Student: What is the target?

Tutor: It is a YbaK/EbsC family protein from Weissella confusa. The site combines helical surfaces with a loop and the strand that follows it.

Student: Here is the target, possibly a single domain: MIAGYAGTRTKTLLLNNSNKTEYYLVVMSDNVRLDLKKFQSTVQSTRLSMASPERLKIKLGVTPGSVSIFGLLNNVDHDVHVYFDEQIVSTETLVFHPNDNTQTWFIKTGDVMKFVQEMGFEPNVVAL

And the starting nanobody: EVQLVESGGGLVQAGGSLRLSCVASGITSGLNYMAWYRQPPGNERDWVATITRKRINYADSVKGRFTVSRDNAKNTLYLQMNSLEPEDTATYYCWDYIEGIWGQGTLVTVSS

This is the structural model for those sequences.
């Protein structure tokens, strides 16, 4: 008997502090909303807000709706800090939707983490 | 092949302490990307702590009472649990989130 395995659906957000000196790429389940105040406390940051389309393009080479960990290939300054929600990390497969609705990518969680690490970023894991 | 084996669980009175061990074999990334989770009886698995190369993060419910450490020479991740409460009763698992591997778990029972 074979059951279909759909993985854990995710979304990815880019945040910045008010003076735009620190950036946070947050990967989490797509069915929950990020608690910005809790996240600010967790990372010991000042006020954070969603990065503008201009910041997305500069830091990750992406547009709104296409934010993903793969944009890290374009972050030459390595000033983006990567955070994963602990709830998605404990699952075997993560589901990503690139910026067109006809594409769905199923990637093993460990392979996502290895990609982040190999690109030179720390794959931090916290409660979001 | 990565294998994780937890040990050190047992019965302890409230206010007591235990140290759990997670012995790892076959890890290619070292003990740098690991976590502790716990599953209370009849409940879903809860996050306890994550250790990365640069930092350790704890769930609010265990901050100040639990400490994660590692001994790379022994390939062992530790969870020192102090000031234990009945709510800490659970099966404790270590997790390698790079390799995607769970240990088999070790049961901790905290009696009042």
């Amino acid at each position: 008997m074979i059951a279909g395995y759909a993985g854990t659906r995710t979304k990815t957000l880019l945040l910045n502090n008010s003076n735009k000196t620190e950036y946070y790429l947050v990967v989490m389940s797509d069915n929950v909303r990020l608690d910005l105040k809790k996240f600010q406390s967790t990372v010991q940051s000042t006020r954070l807000s969603m990065a503008s389309p201009e910041r997305l393009k500069i830091k990750l080479g992406v547009t709104p709706g296409s934010v993903s960990i793969f944009g890290l290939l374009n972050n030459v300054d390595h000033d983006v800090h990567v955070y994963f929600d602990e709830q998605i990390v404990s699952t075997e497969t993560l589901v990503f939707h690139p910026n067109d609705n006809t594409q769905t990518w199923f990637i093993k969680t460990g392979d996502v983490m290895k990609f982040v690490q190999e690109m030179g970023f720390e794959p931090n894991v916290v409660a979001l | 092949e990565v294998q994780l084996v937890e040990s050190g669980g047992g019965l302890v009175q409230a206010g007591g302490s235990l140290r759990l061990s997670c012995v790892a074999s076959g890890i290619t990334s070292g003990l740098n990307y690991m976590a502790w989770y716990r599953q209370p009886p009849g409940n879903e698995r809860d996050w306890v702590a994550t250790i990365t190369r640069k930092r350790i993060n704890y769930a609010d419910s265990v901050k100040g009472r639990f400490t994660v450490s590692r001994d790379n020479a022994k390939n062992t991740l530790y969870l020192q649990m102090n000031s234990l409460e009945p709510e800490d009763t659970a099966t404790y698992y270590c997790w390698d989130y790079i390799e995607g591997i769970w240990g088999q778990g070790t049961l901790v029972t905290v009696s009042s």

How do they meet?

Tutor: Structures and outcomes here are all model predictions, so experiments might show different binding effects. Numbering runs sequentially along each chain, without an antibody scheme. The binder's CDR2 lies along target residues Glu122 to Val126, CDR1 reaches target Gln117, and CDR3 meets target Val89, Met113 and Lys114. Framework aromatics cover target Glu86 and Ser90. Each trial makes one substitution in the incumbent, the best design so far.

Student: What does Glu99Leu in CDR3 do?

Tutor: Predicted affinity falls sharply. Binder Glu99 only grazes target Lys114, yet the leucine variant has no reliable pose. Losing a negative charge near that lysine may matter, but so faint a contact hardly explains the result.

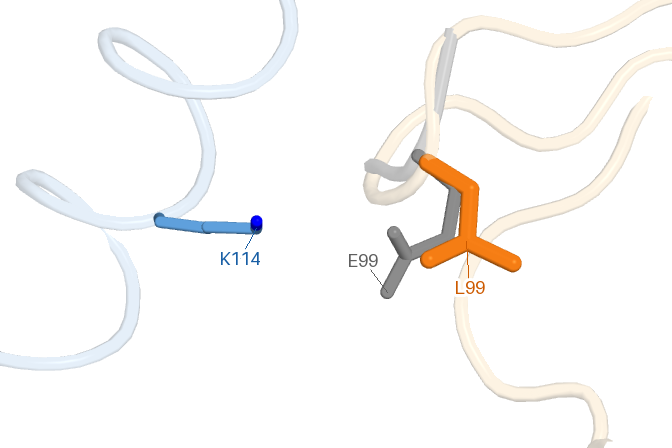
Glu99Leu is overlaid on the earlier pose near target Lys114, with the old side chain gray, the new one orange and target residues blue. Throughout, dashed lines are the polar contacts of just the one model drawn; only those that persist from model to model count as bonds in the text.

Student: And Arg55Asn in CDR2?

Tutor: It is predicted to improve binding and becomes the incumbent. Arginine hydrogen bonds to target Tyr83 and Asn124; asparagine keeps only the Asn124 bond, and CDR3 loses some packing on target Val89 and Met113. The gain is not obvious from these contacts, though a shorter side chain may cost less to hold in place.

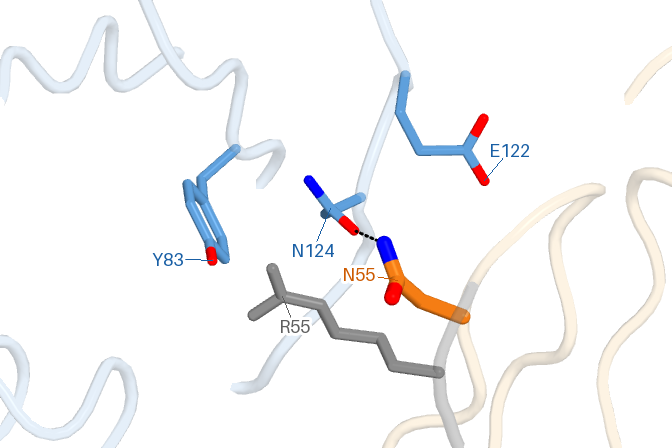
Arg55Asn is shown with target Tyr83, Glu122 and Asn124.

Student: What about Asn55Gly at the same position?

Tutor: The calculation strongly disfavors it. Glycine has no side chain to bond with target Asn124, and no dependable pose emerges. Removing that link while loosening the loop probably costs too much.

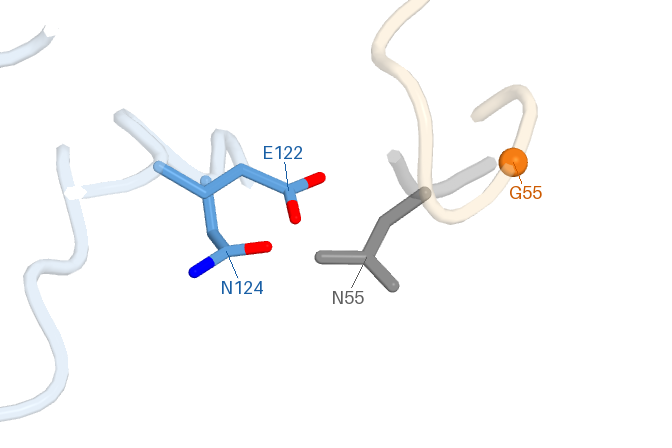
Asn55Gly is shown with target Glu122 and Asn124.

Student: How does Tyr97Ile in CDR3 fare?

Tutor: It outperforms the incumbent in silico and is carried forward. Tyrosine rests on target Val89 and Val125, whereas isoleucine rests on target Met113. Binder Thr52 also gains a hydrogen bond to the target's Pro123 backbone, and binder Arg53 a salt bridge with target Glu122. A smaller hydrophobic group may let CDR2 settle more closely.

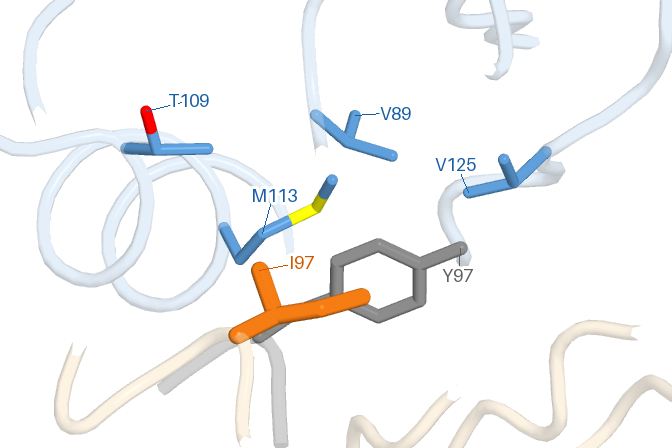
Tyr97Ile is shown with target Val89, Met113 and Val125.

Student: What happens with Asn57Arg in CDR2?

Tutor: The predicted effect is strongly negative. Asparagine hydrogen bonds to the target's Val125 backbone and lies against Val125 and Val126. With arginine, the binder cannot be placed confidently, perhaps because a long, charged side chain fits poorly against this strand.

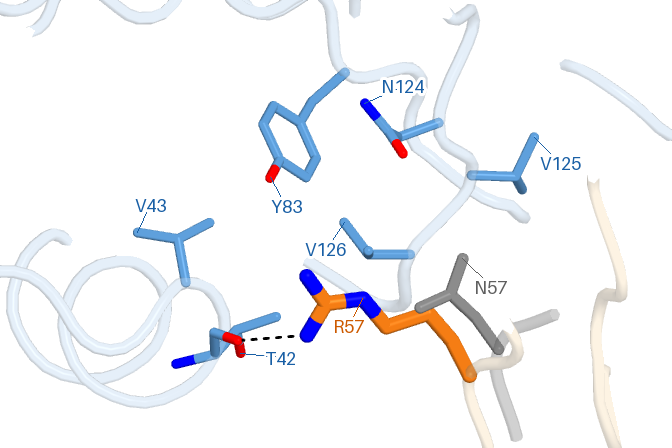
Asn57Arg is shown with target Asn124, Val125 and Val126.

Student: And Ile97Leu in CDR3?

Tutor: Predicted affinity falls. Leucine keeps the contact with target Met113 and adds packing on Val89 and a backbone-to-backbone hydrogen bond with Gly110, but binder Ile98 loses its packing on that glycine. The extra contacts bring no benefit, so isoleucine's branching near the backbone may shape the loop better.

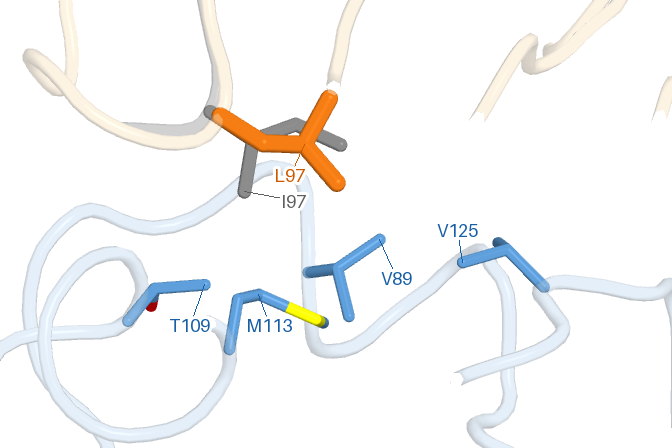
Ile97Leu is shown with target Val89, Met113 and Val125.

Student: What does Thr52Val in CDR2 do?

Tutor: It is predicted to impair binding severely. Threonine hydrogen bonds to target Glu122 and the Pro123 backbone; valine, similar in shape but without a hydroxyl, merely leans on Pro123. Binder Arg53 and Lys54 also lose their backbone bonds to Glu122, and binder Tyr33 its packing on Pro123. The hydroxyl appears to organize a whole network.

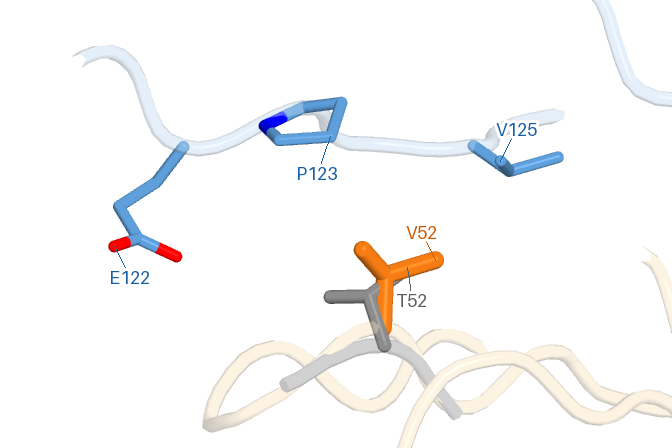
Thr52Val is shown with target Glu122, Pro123 and Val125.

Student: How about Asn57Gly in CDR2?

Tutor: It underperforms in silico. Asparagine's hydrogen bond and packing along target Val125 and Val126 give way to a faint touch on Val125. Glycine presumably leaves this stretch of strand without a partner.

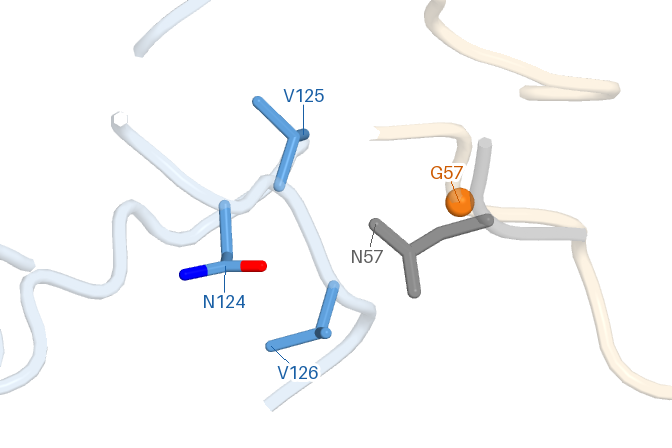
Asn57Gly is shown with target Asn124, Val125 and Val126.

Student: And Thr50Phe, also in CDR2?

Tutor: Predicted affinity drops steeply. Threonine sits against target Val125, while the phenylalanine variant finds no convincing pose. A ring could suit valine chemically, but there is probably too little room.

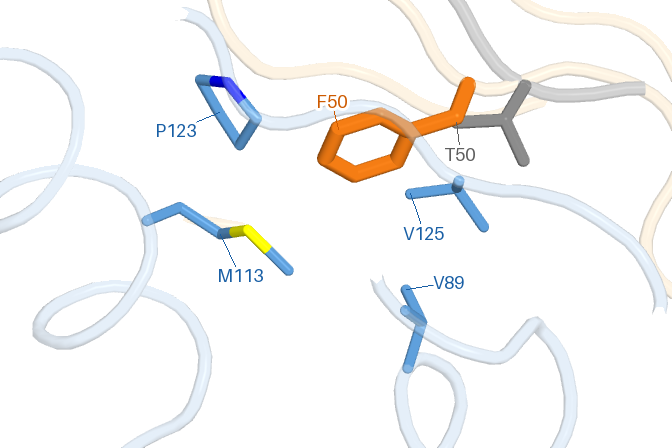
Thr50Phe is shown with target Val89, Met113, Pro123 and Val125.

Student: What comes of Ser29Glu in CDR1?

Tutor: The predicted effect is about neutral, so the incumbent stays. Serine has no consistent target contact, and glutamate only brushes target Lys114. Binder Arg53 meanwhile loses its salt bridge with target Glu122. Opposite charges passing at the interface's edge seem to offer little.

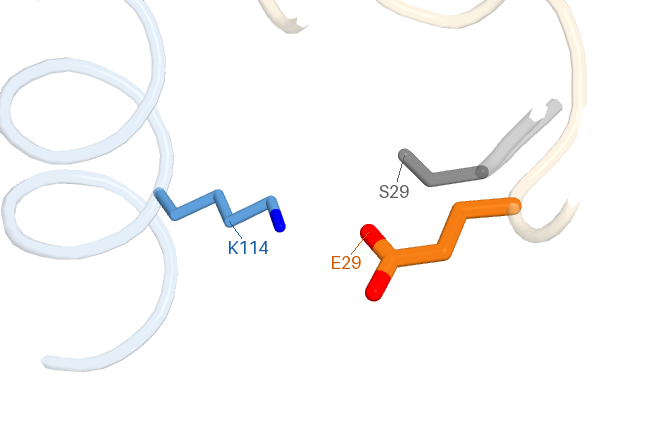
Ser29Glu is shown with target Lys114.

Student: What about Thr52Ile in CDR2?

Tutor: It is heavily disfavored by the calculation, and no trustworthy pose remains. Like valine, isoleucine cannot make threonine's side-chain hydrogen bonds to target Glu122 and Pro123, and it adds bulk. Both results point to the hydroxyl.

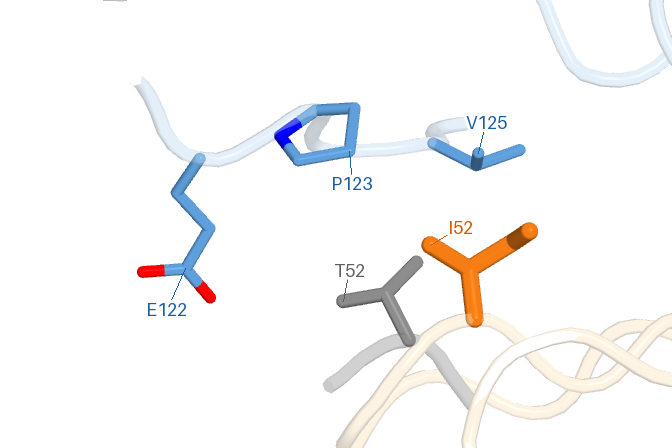
Thr52Ile is shown with target Glu122, Pro123 and Val125.

Student: How does Tyr33Asn in CDR1 fare?

Tutor: Predicted affinity rises, making this the incumbent. Asparagine preserves tyrosine's hydrogen bond to target Gln117 but gives up its packing on Pro123. Binder Asn55 gains a bond to the target's Glu122 backbone and binder Asn57 one to target Asn124, although binder Trp95 loses contact with target Thr91. Removing the ring may help CDR2 align with the strand.

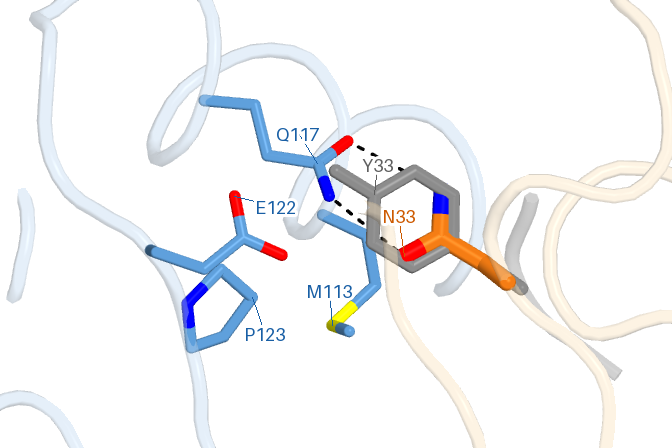
Tyr33Asn is shown with target Gln117, Glu122 and Pro123.

Student: And Ile98Gly in CDR3?

Tutor: Predicted affinity is essentially unchanged, and isoleucine is retained. It lies against target Gly110 and Lys114, whereas glycine scarcely reaches Gly110. Binder Asn33 picks up contact with target Met113, which might compensate, or this packing may simply contribute little.

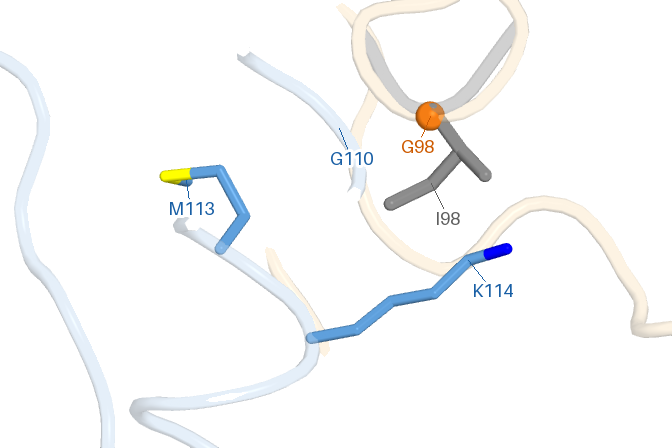
Ile98Gly is shown with target Gly110, Met113 and Lys114.

Student: What does Arg53Trp in CDR2 do?

Tutor: It is predicted to impair binding. Tryptophan keeps the backbone bond to target Glu122 and the packing on Gln117, and spreads over Gly120, Phe121 and Glu122, but the salt bridge disappears. Binder Asn55 rearranges its contacts, and both it and binder Thr52 lose their bonds to the target's Pro123 backbone. Broader packing apparently cannot replace those polar links.

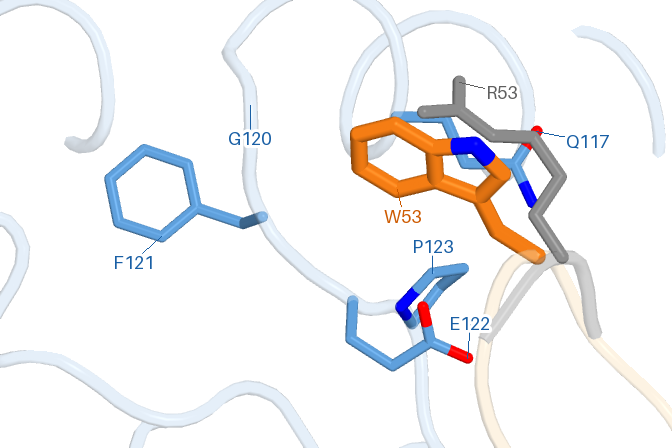
Arg53Trp is shown with target Gln117, Gly120, Phe121 and Glu122.

Student: What about Ile97Tyr, restoring the starting CDR3 residue?

Tutor: It underperforms by a wide margin in silico. Isoleucine in this incumbent rests on target Val89; tyrosine reaches Met113 and Val125 too. However, binder Thr52 loses its hydrogen bond and packing with target Pro123, and binder Arg53 comes off target Gln117. As in the earlier comparison, the ring seems to hinder CDR2's fit.

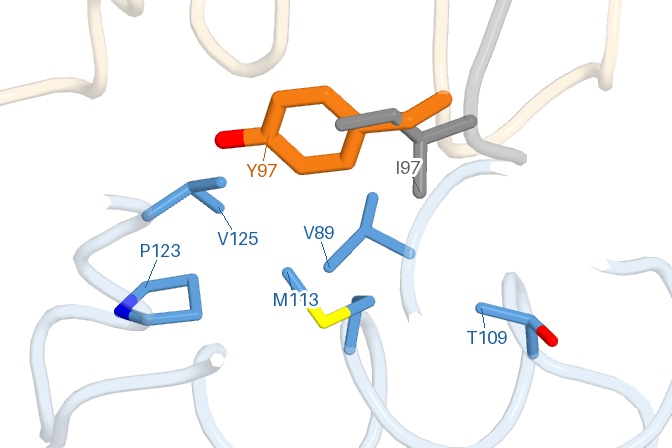
Ile97Tyr is shown with target Val89, Met113, Pro123 and Val125.

Student: And Asn57Glu in CDR2?

Tutor: The calculation disfavors it strongly. Asparagine now hydrogen bonds to target Asn124 and packs against Val126; glutamate touches Val125 and Val126 but loses the bond. Binder Tyr37 also loses a bond to target Glu86, and binder Thr52 its hold on target Pro123. Since arginine and glycine also fare worse, a short, neutral amide seems to fit best.

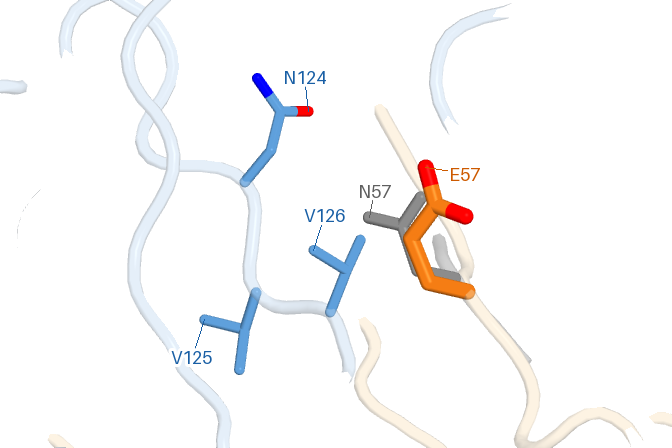
Asn57Glu is shown with target Asn124, Val125 and Val126.

Student: Which design is best overall?

Tutor: The one carrying Tyr33Asn, Arg55Asn and Tyr97Ile. It has a confidently modelled interface and far outperforms the start in silico.

Its sequence is: EVQLVESGGGLVQAGGSLRLSCVASGITSGLNNMAWYRQPPGNERDWVATITRKNINYADSVKGRFTVSRDNAKNTLYLQMNSLEPEDTATYYCWDIIEGIWGQGTLVTVSS

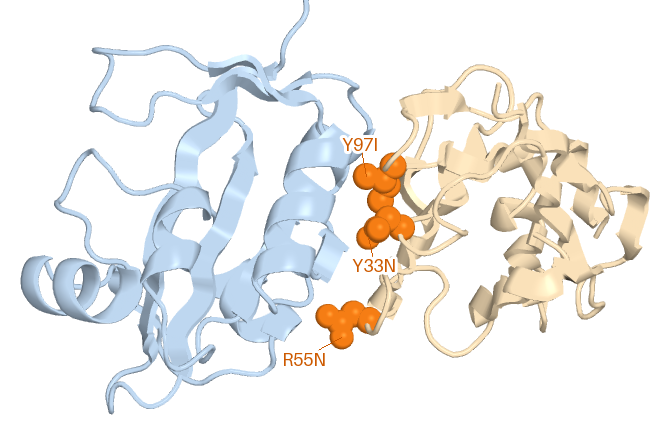
The final complex shows the target in pale blue, the binder in pale orange and the side chains at Tyr33Asn, Arg55Asn and Tyr97Ile as orange spheres.

Student: So what does this target want from a binder?

Tutor: The predictions favor a close polar fit between CDR2 and target Glu122 through Val126. On the binder, that means a hydroxyl at Thr52, a positive charge at Arg53 for target Glu122, short amides at Asn55 and Asn57 for target Asn124, and a small side chain at Thr50 against target Val125.

Beside this network, they favor compact binder residues: Asn33 bonding to target Gln117, and hydrophobic Ile97 near target Val89 and Met113. Binder Glu99 is worth keeping despite its slight contact, while positions 29 and 98 tolerate the changes tried. Binder Tyr37, Trp47, Trp95 and Trp102 cover the region around target Glu86 and Ser90, though no trial tests them.

The calculations argue against large rings at binder positions 33, 50, 53 and 97, hydrophobic replacements for Thr52, glycine at 55 or 57, and long, charged side chains at either of those two. Added packing is not favored when it costs CDR2 its hydrogen bonds.